# Reading a minibinder's interface with a nuclear transport factor 2 family protein

The starting design is a 63-residue minibinder that lays two helices against the strands of its target, a nuclear transport factor 2 family protein from Actinomycetes. All structures and binding effects here are predicted by computation, and none is measured in a laboratory.

Target sequence: MSIAPATDLEKLADRYVEAYNTGDYDSLQELLDENVRMRHFPRGVDNSGSRPAIQMMRDFTAILPDKGFSKRSLIKQVSPDSVVIRHVWGGTPLADVPGFGEKGKLIALELATFMTFAEGRLVDYQDFG

Starting design: VDYEELFDEYDLPELLEIFGRAYRLTQEAAAENPDVVGDFDIDVDVEFKGRVYRFRYLIQRVR

The predicted pose of the binder on its target:
Amino acid sequence: MSIAPATDLEKLADRYVEAYNTGDYDSLQELLDENVRMRHFPRGVDNSGSRPAIQMMRDFTAILPDKGFSKRSLIKQVSPDSVVIRHVWGGTPLADVPGFGEKGKLIALELATFMTFAEGRLVDYQDFG
Amino acid sequence: VDYEELFDEYDLPELLEIFGRAYRLTQEAAAENPDVVGDFDIDVDVEFKGRVYRFRYLIQRVR
């Protein structure tokens, strides 16, 4: 139904996605709680802390300069503190990465992304897909 | 599955359980065919509170 954020929390989740898509790591650092937990189940990643999370995003930029979220089909607040987004994460690797992707072949990972906020900062992030 | 219906019907713990089950079933199904490489679809059914929800995931498996 809705791909545009309506609630304040949905707008905050949308700001995360925009900052990620534009490589705005200063905004990401402000949006992430220092102790955020970020789990990317399709990739088997479970990080604690905003610094490791942002470092992983920076590392992905080197191999996937076009990385980002696209094709949003739904954004919806599902609790007083949580938002879910249905969208696709992807990018085109500049080199072969064993177990992850092939040079020049688009990665397209369909996700349900759950984001939980406290005091205006992301504290928990879970990707299923 | 109709994601809008799911997100309207269930609260956060229920949604996490449904998506967690869908993810684990998908991983199990993919593991049953370890030699398949490339792009393929996997369908899994999650039964939750008397309803059955079918998820279709595109798997892009590399060597």
């Amino acid at each position: 139904m809705s791909i545009a954020p309506a609630t304040d929390l949905e707008k905050l989740a949308d700001r995360y996605v925009e900052a990620y898509n534009t490589g705005d790591y200063d905004s990401l650092q402000e949006l992430l709680d220092e102790n955020v937990r970020m789990r990317h189940f399709p990739r088997g990643v479970d990080n604690s802390g905003s610094r490791p999370a942002i470092q992983m995003m920076r590392d992905f930029t080197a191999i996937l300069p076009d990385k980002g979220f696209s094709k949003r089909s739904l954004i919806k607040q599902v609790s007083p503190d949580s938002v879910v987004i249905r969208h696709v994460w992807g990018g085109t690797p500049l080199a072969d990465v064993p177990g992850f992707g092939e040079k020049g072949k688009l990665i397209a990972l369909e996700l349900a992304t759950f984001m939980t906020f406290a005091e205006g900062r992301l504290v928990d992030y879970q990707d299923f897909g | 599955v109709d994601y809008e219906e799911l997100f309207d019907e269930y609260d956060l713990p229920e949604l996490l359980e449904i998506f967690g089950r869908a993810y684990r079933l998908t991983q199990e199904a993919a593991a049953e065919n370890p030699d398949v490489v490339g792009d393929f679809d996997i369908d899994v059914d999650v039964e939750f509170k008397g309803r059955v929800y079918r998820f279709r995931y595109l798997i892009q498996r590399v060597r």

On the binder's first helix, F7 rests against target L74, K76, V84 and R86, while D8 forms a salt bridge with target K76. The second helix lines up L12, L15, L16 and F19 around target F114, and its Y23 reaches target F41. The binder's strands and the loop after them meet the target's loops and C-terminus.

Each variant is built on, and compared with, the best design so far, called the parent. Swaps are always in the binder.

## Variant 1

Q: Binder L16, on the second helix, lies against target F114 and F128. What does L16S do?

A: The predicted effect is strongly negative, and the parent stays. The variant cannot be placed reliably on the target. Serine is probably too short to cover the aromatic rings that leucine reaches.

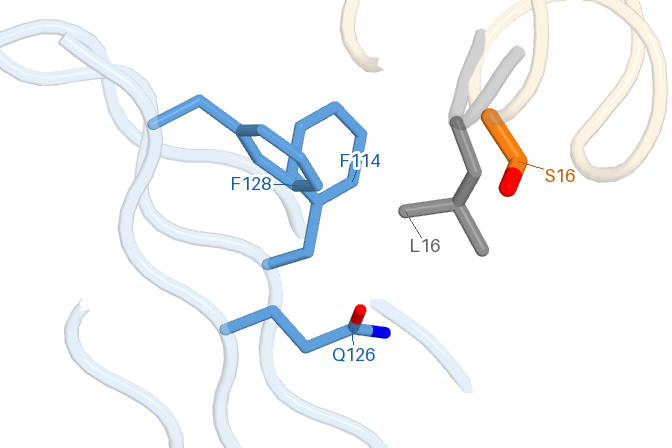
L16S laid onto the parent's pose near target F114, Q126 and F128, with the old side chain gray, the new one orange and target residues blue. Only one of the repeated predictions is pictured each time, with dashes for its possible hydrogen bonds; some don't hold up in repeat predictions, and the text doesn't count them.

## Variant 2

Q: On the second helix, L16 contacts target F114 and F128, G20 grazes target F128, and Q27 has no lasting partner. How do L16E, G20M and Q27N fare together?

A: The variant ranks higher and becomes the parent. E16 stays against target F114 and hydrogen-bonds to target Q126, M20 covers target F41 and F128, and N27 makes no steady contact. Methionine plausibly fills space that glycine leaves empty, while glutamate offers both a carbon stem and a polar tip. No single swap can claim the gain.

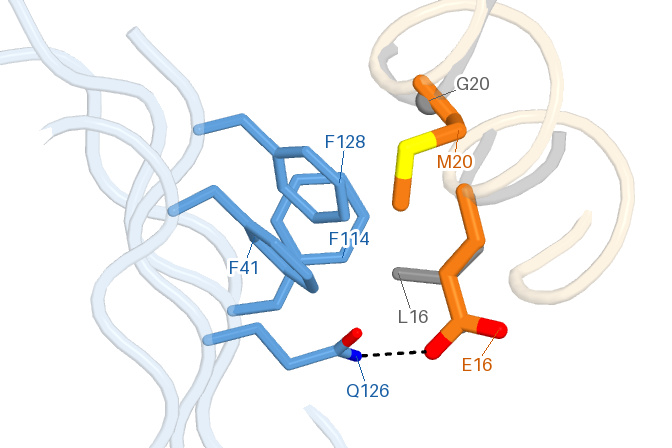
L16E and G20M with target F41, F114, Q126 and F128.

## Variant 3

Q: Binder E16 touches target F114 and hydrogen-bonds to target Q126. What follows from E16V?

A: Predicted affinity falls sharply, so E16 stays. Valine still meets target F114, but the hydrogen bond is gone, and binder V62 loses target G99. A short, branched side chain probably lacks the reach needed here, and it is also less suited to a helix.

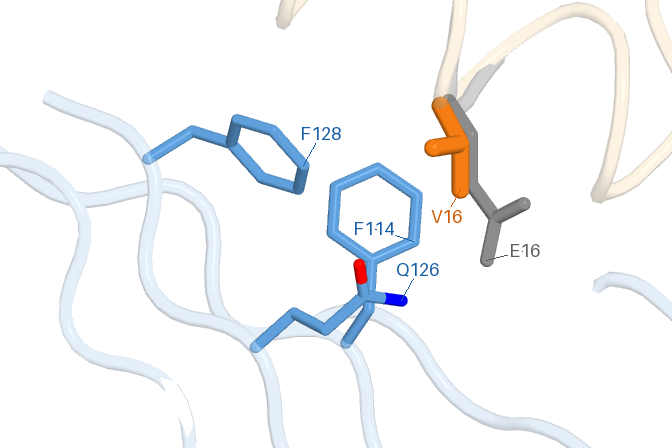
E16V with target F114, Q126 and F128.

## Variant 4

Q: On the first helix, E4 hydrogen-bonds to target S2 and touches target L74, while F7 contacts target L74, K76, V84 and R86. R56, on the second strand, brushes target E110. What comes of E4Q, F7Y and R56E?

A: This is expected to be a much weaker binder, and it is dropped. No dependable binding arrangement emerges. Tyrosine's hydroxyl may fit poorly in a largely nonpolar site, or E56 may repel target E110, but the causes cannot be separated.

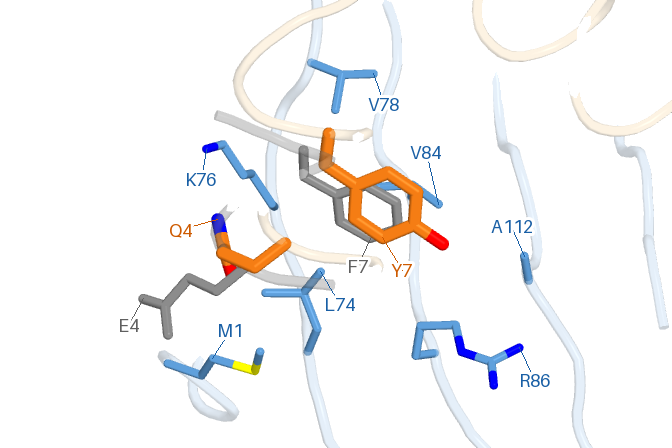
F7Y and E4Q with target M1, L74, K76, V78, V84, R86 and A112.

## Variant 5

Q: Along the second helix, L15 meets target V78 and F114, F19 meets target A112, F114 and F128, and M20 meets target F41 and F128. How does the set L15M, F19Y and M20L rank?

A: It ranks far lower, leaving the parent in place. Its position on the target is uncertain. Although each swap is conservative, together they reshape the hydrophobic center and add a hydroxyl, which may spoil a close fit.

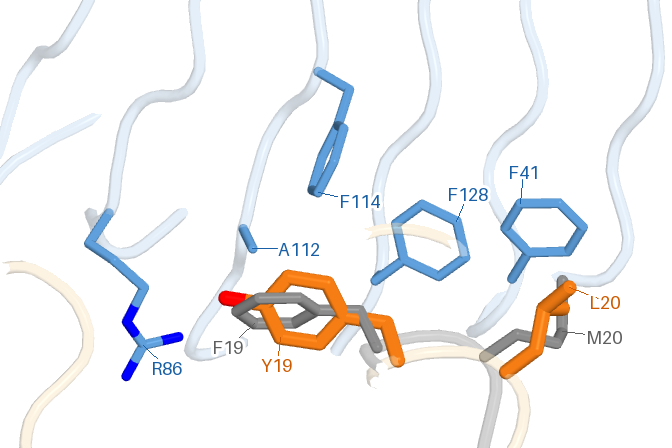
F19Y and M20L laid onto the parent's pose near target F41, R86, A112, F114 and F128.

## Variant 6

Q: Binder F7 sits among target L74, K76, V84 and R86. Binder Y23 leans on target F41 and hydrogen-bonds to its backbone. What is the effect of F7L with Y23R?

A: The pair is predicted to diminish binding greatly and is not kept. The modelled complex is too uncertain to read contacts from. Leucine may underfill the space left by the ring, though arginine's new charge could also be responsible.

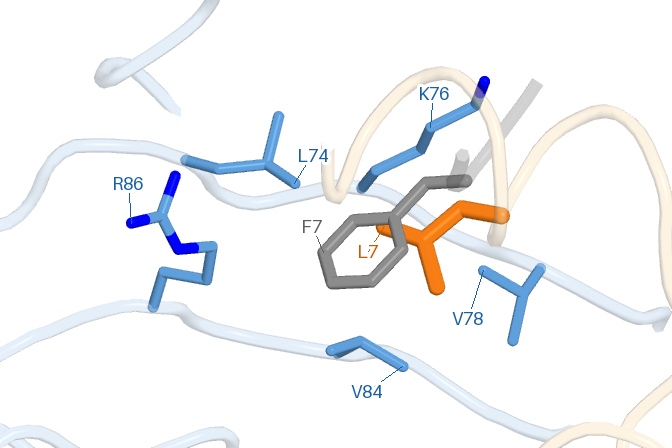
F7L with target L74, K76, V78, V84 and R86.

## Variant 7

Q: Binder L12, early in the second helix, contacts target S82 and F114. What happens with L12K?

A: Predicted affinity rises, and K12 is carried forward. Lysine keeps both contacts, adds target V78, and hydrogen-bonds to target S82 and T116. It likely suits this border between nonpolar and polar surface, since its stem can lie on the former while its amine reaches the hydroxyls.

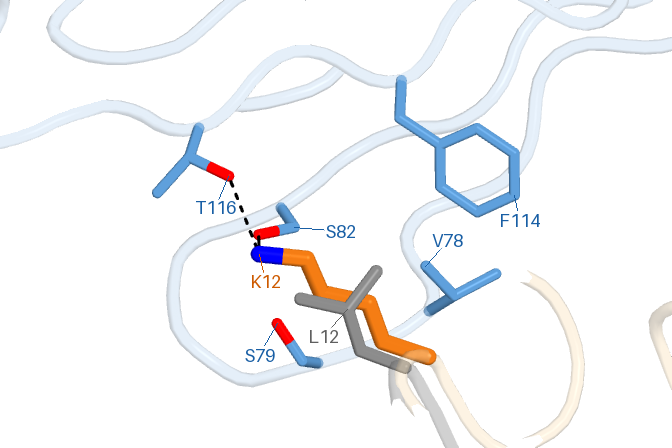
L12K with target V78, S79, S82, F114 and T116.

## Variant 8

Q: Binder Y23 contacts target F41 through both its ring and a backbone hydrogen bond. Y57, on the second strand, lies against target G129. What do Y23Q and Y57Q bring?

A: The predicted effect is strongly positive, and this variant is the new parent. Q23 rests against target F41 and P42 and hydrogen-bonds to the backbone of target G129, which Q57 also touches. Binder K12 gains contact with target S79 and a backbone-to-backbone hydrogen bond with target V78. Slimmer side chains may let the binder settle more closely, but the credit belongs to the pair.

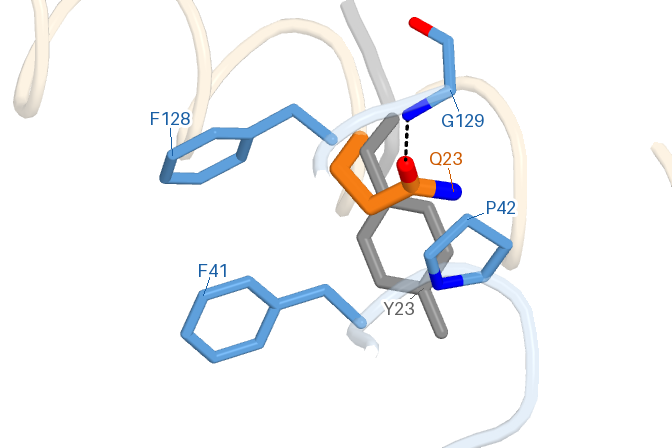
Y23Q with target F41, P42, F128 and G129.

## Variant 9

Q: In this parent, binder F7 contacts target L74, V84 and R86. How does F7E compare?

A: It ranks much lower, so F7 remains. E7 forms a salt bridge with target R86 and still touches target L74, but it leaves target V84, and binder E4 loses target L74. The charge pair apparently cannot make up for the ring's broad nonpolar coverage.

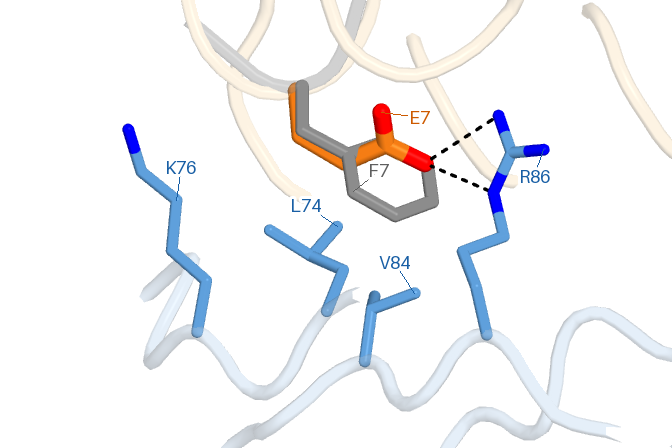
F7E with target L74, K76, V84 and R86.

## Variant 10

Q: Binder E16 still spans target F114 and Q126. What does E16G change?

A: A far weaker binder is expected, and the swap is discarded. The prediction finds no trustworthy placement. Glycine has no side chain for either contact and may loosen the helix. Together with serine and valine, it suggests that this position needs length.

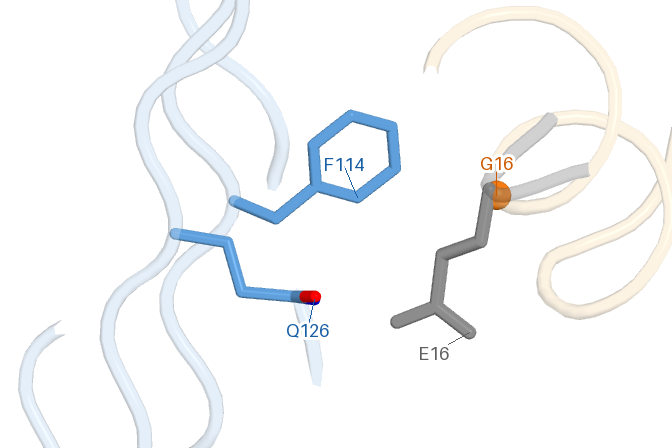
E16G laid onto the parent's pose near target F114 and Q126.

## Variant 11

Q: Binder F7 covers target L74, V84 and R86, and the terminal R63 only skims target P98 and G99. Where do F7D and R63Q leave the design?

A: Predicted affinity falls steeply, and the parent holds. How this variant sits is unresolved. Aspartate is the likelier cause, given the result for glutamate at the same position, although R63Q is not tested alone.

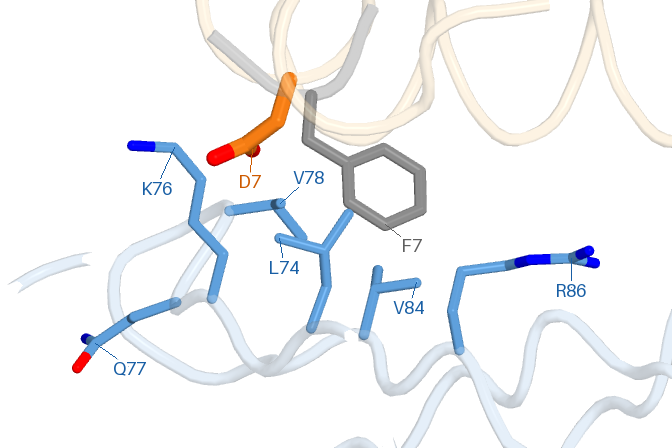
F7D laid onto the parent's pose near target L74, K76, Q77, V78, V84 and R86.

## Variant 12

Q: Binder L15 sits against target V78 and F114. What does L15M do alone?

A: The predicted effect is negative, so L15 stays. Methionine keeps the same partners, while binder K12 gains contact with target F114 but loses its backbone hydrogen bond to target V78. The longer, more flexible side chain may shift the start of the helix.

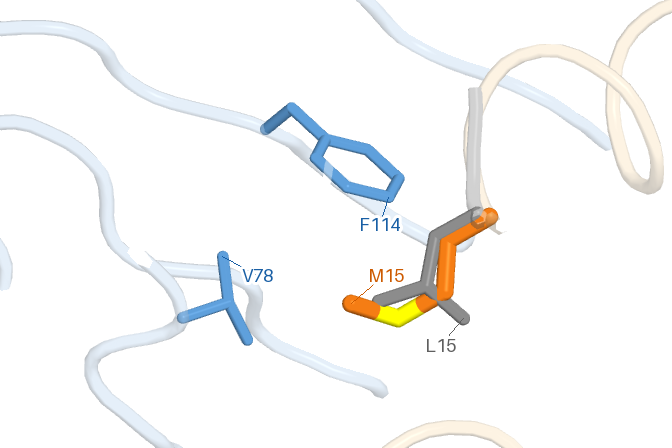
L15M with target V78 and F114.

## Variant 13

Q: Binder E4 touches target L74, L58 on the second strand grazes target A108, and V62 in the final loop lies along target G99, F100 and G101. What results from E4L, L58V and V62A?

A: Predicted binding is about unchanged, and the parent is retained. L4 only brushes target L74, V58 has no steady partner, and A62 keeps just target G101. Binder F7 gains a backbone hydrogen bond to target K76, while binder E16 leaves target F114 and nears the like-charged target D124. These peripheral positions may be tolerant, or the gains and losses may cancel.

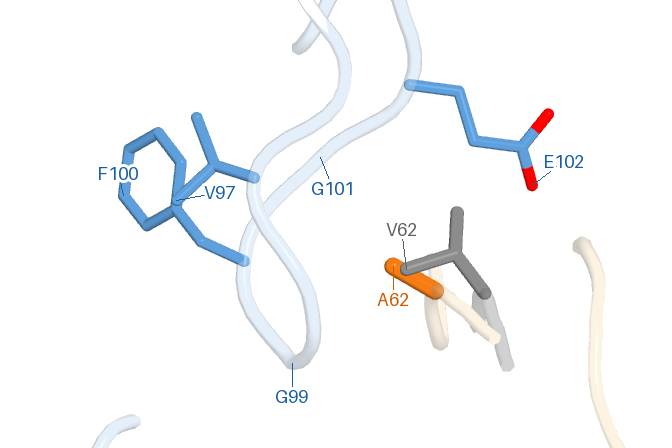
V62A with target V97, G99, F100, G101 and E102.

## Variant 14

Q: Binder Q23 contacts target F41 and P42 and hydrogen-bonds to target G129. N27 lightly touches target F41 and P42, and V62 lines target G99 to G101. How do Q23W, N27L and V62E perform?

A: They are predicted to diminish binding markedly and are set aside. W23 meets target P42 and G129 without the hydrogen bond, and L27 finds no lasting partner. E62 hydrogen-bonds to the backbone of target G99 to G101, and binder E4 and Q57 gain hydrogen bonds too. However, binder K12 loses target S79 and its backbone bond to target V78. Bulky tryptophan may displace the helix, though its share is not isolated.

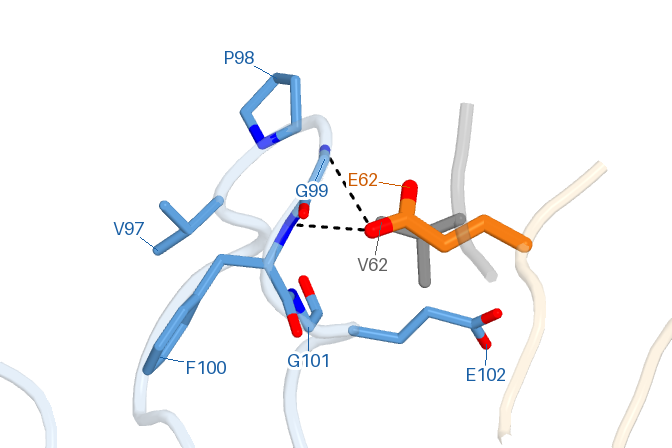
V62E with target V97, P98, G99, F100, G101 and E102.

## Variant 15

Q: Binder E4 rests on target L74, and Q23 links target F41 and P42 to the backbone of target G129. What about E4K with Q23M?

A: The variant ranks lower and is not adopted. K4 hardly reaches target L74. M23 contacts target F41, F128 and G129 but loses the hydrogen bond, while contacts elsewhere come and go. The missing amide may matter, as may the charge reversal at binder position 4.

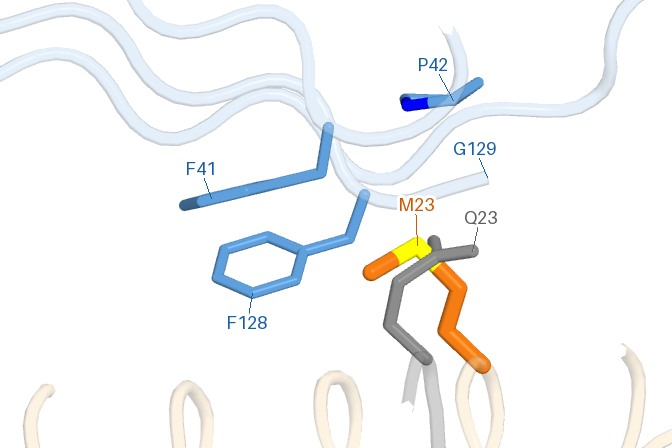
Q23M with target F41, P42, F128 and G129.

## Variant 16

Q: Binder F19 contacts target A112, F114 and F128, N27 skims target F41 and P42, and D39 on the first strand forms a salt bridge with target K105. What do F19L, N27Y and D39E yield?

A: Predicted affinity falls a long way, and the parent stands. L19 no longer reaches target A112, E39 loses the salt bridge, and binder E16 and V62 lose target F114 and F100, respectively. Y27 hydrogen-bonds to the backbone of target F41 and P42, but this gain at the rim seems insufficient to offset the combined losses.

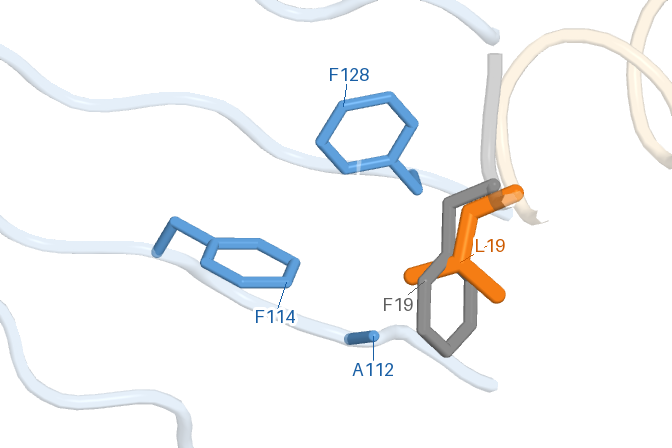
F19L with target A112, F114 and F128.

## What the predictions favor

The best design is variant 8, which carries L12K, L16E, G20M, Y23Q, Q27N and Y57Q. It ranks far higher than the start, and its interface is predicted with confidence.

Final design: VDYEELFDEYDKPELEEIFMRAQRLTNEAAAENPDVVGDFDIDVDVEFKGRVYRFRQLIQRVR

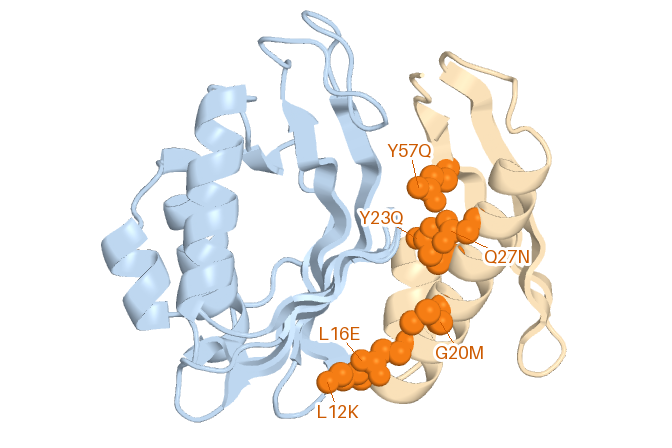
The whole final complex, with the target pale blue, the binder pale orange and side chains that differ from the start as orange spheres.

The predictions favor a close-fitting hydrophobic center. Binder F7 covers target L74, V84 and R86, while binder L15, F19 and M20 cover the surface formed by target V78, A112, F114, F128 and F41. Every variant that replaces either phenylalanine ranks far lower, though only F7E is tested alone.

Around that center, they favor long side chains with polar tips: binder K12 for target S82 and T116, E16 for target Q126, and Q23 for the backbone of target G129. The evidence for lysine is the most direct, since the other two arrive with companion swaps. The best design also retains salt bridges from binder D8 and D39 to target K76 and K105, and hydrogen bonds from binder Q60 to the backbone of target L106 and A108.

The predictions argue against short side chains at binder position 16, acids at 7, methionine at 15 and, less certainly, large rings at 23. They also discourage giving up central nonpolar contact in exchange for an extra salt bridge or hydrogen bond.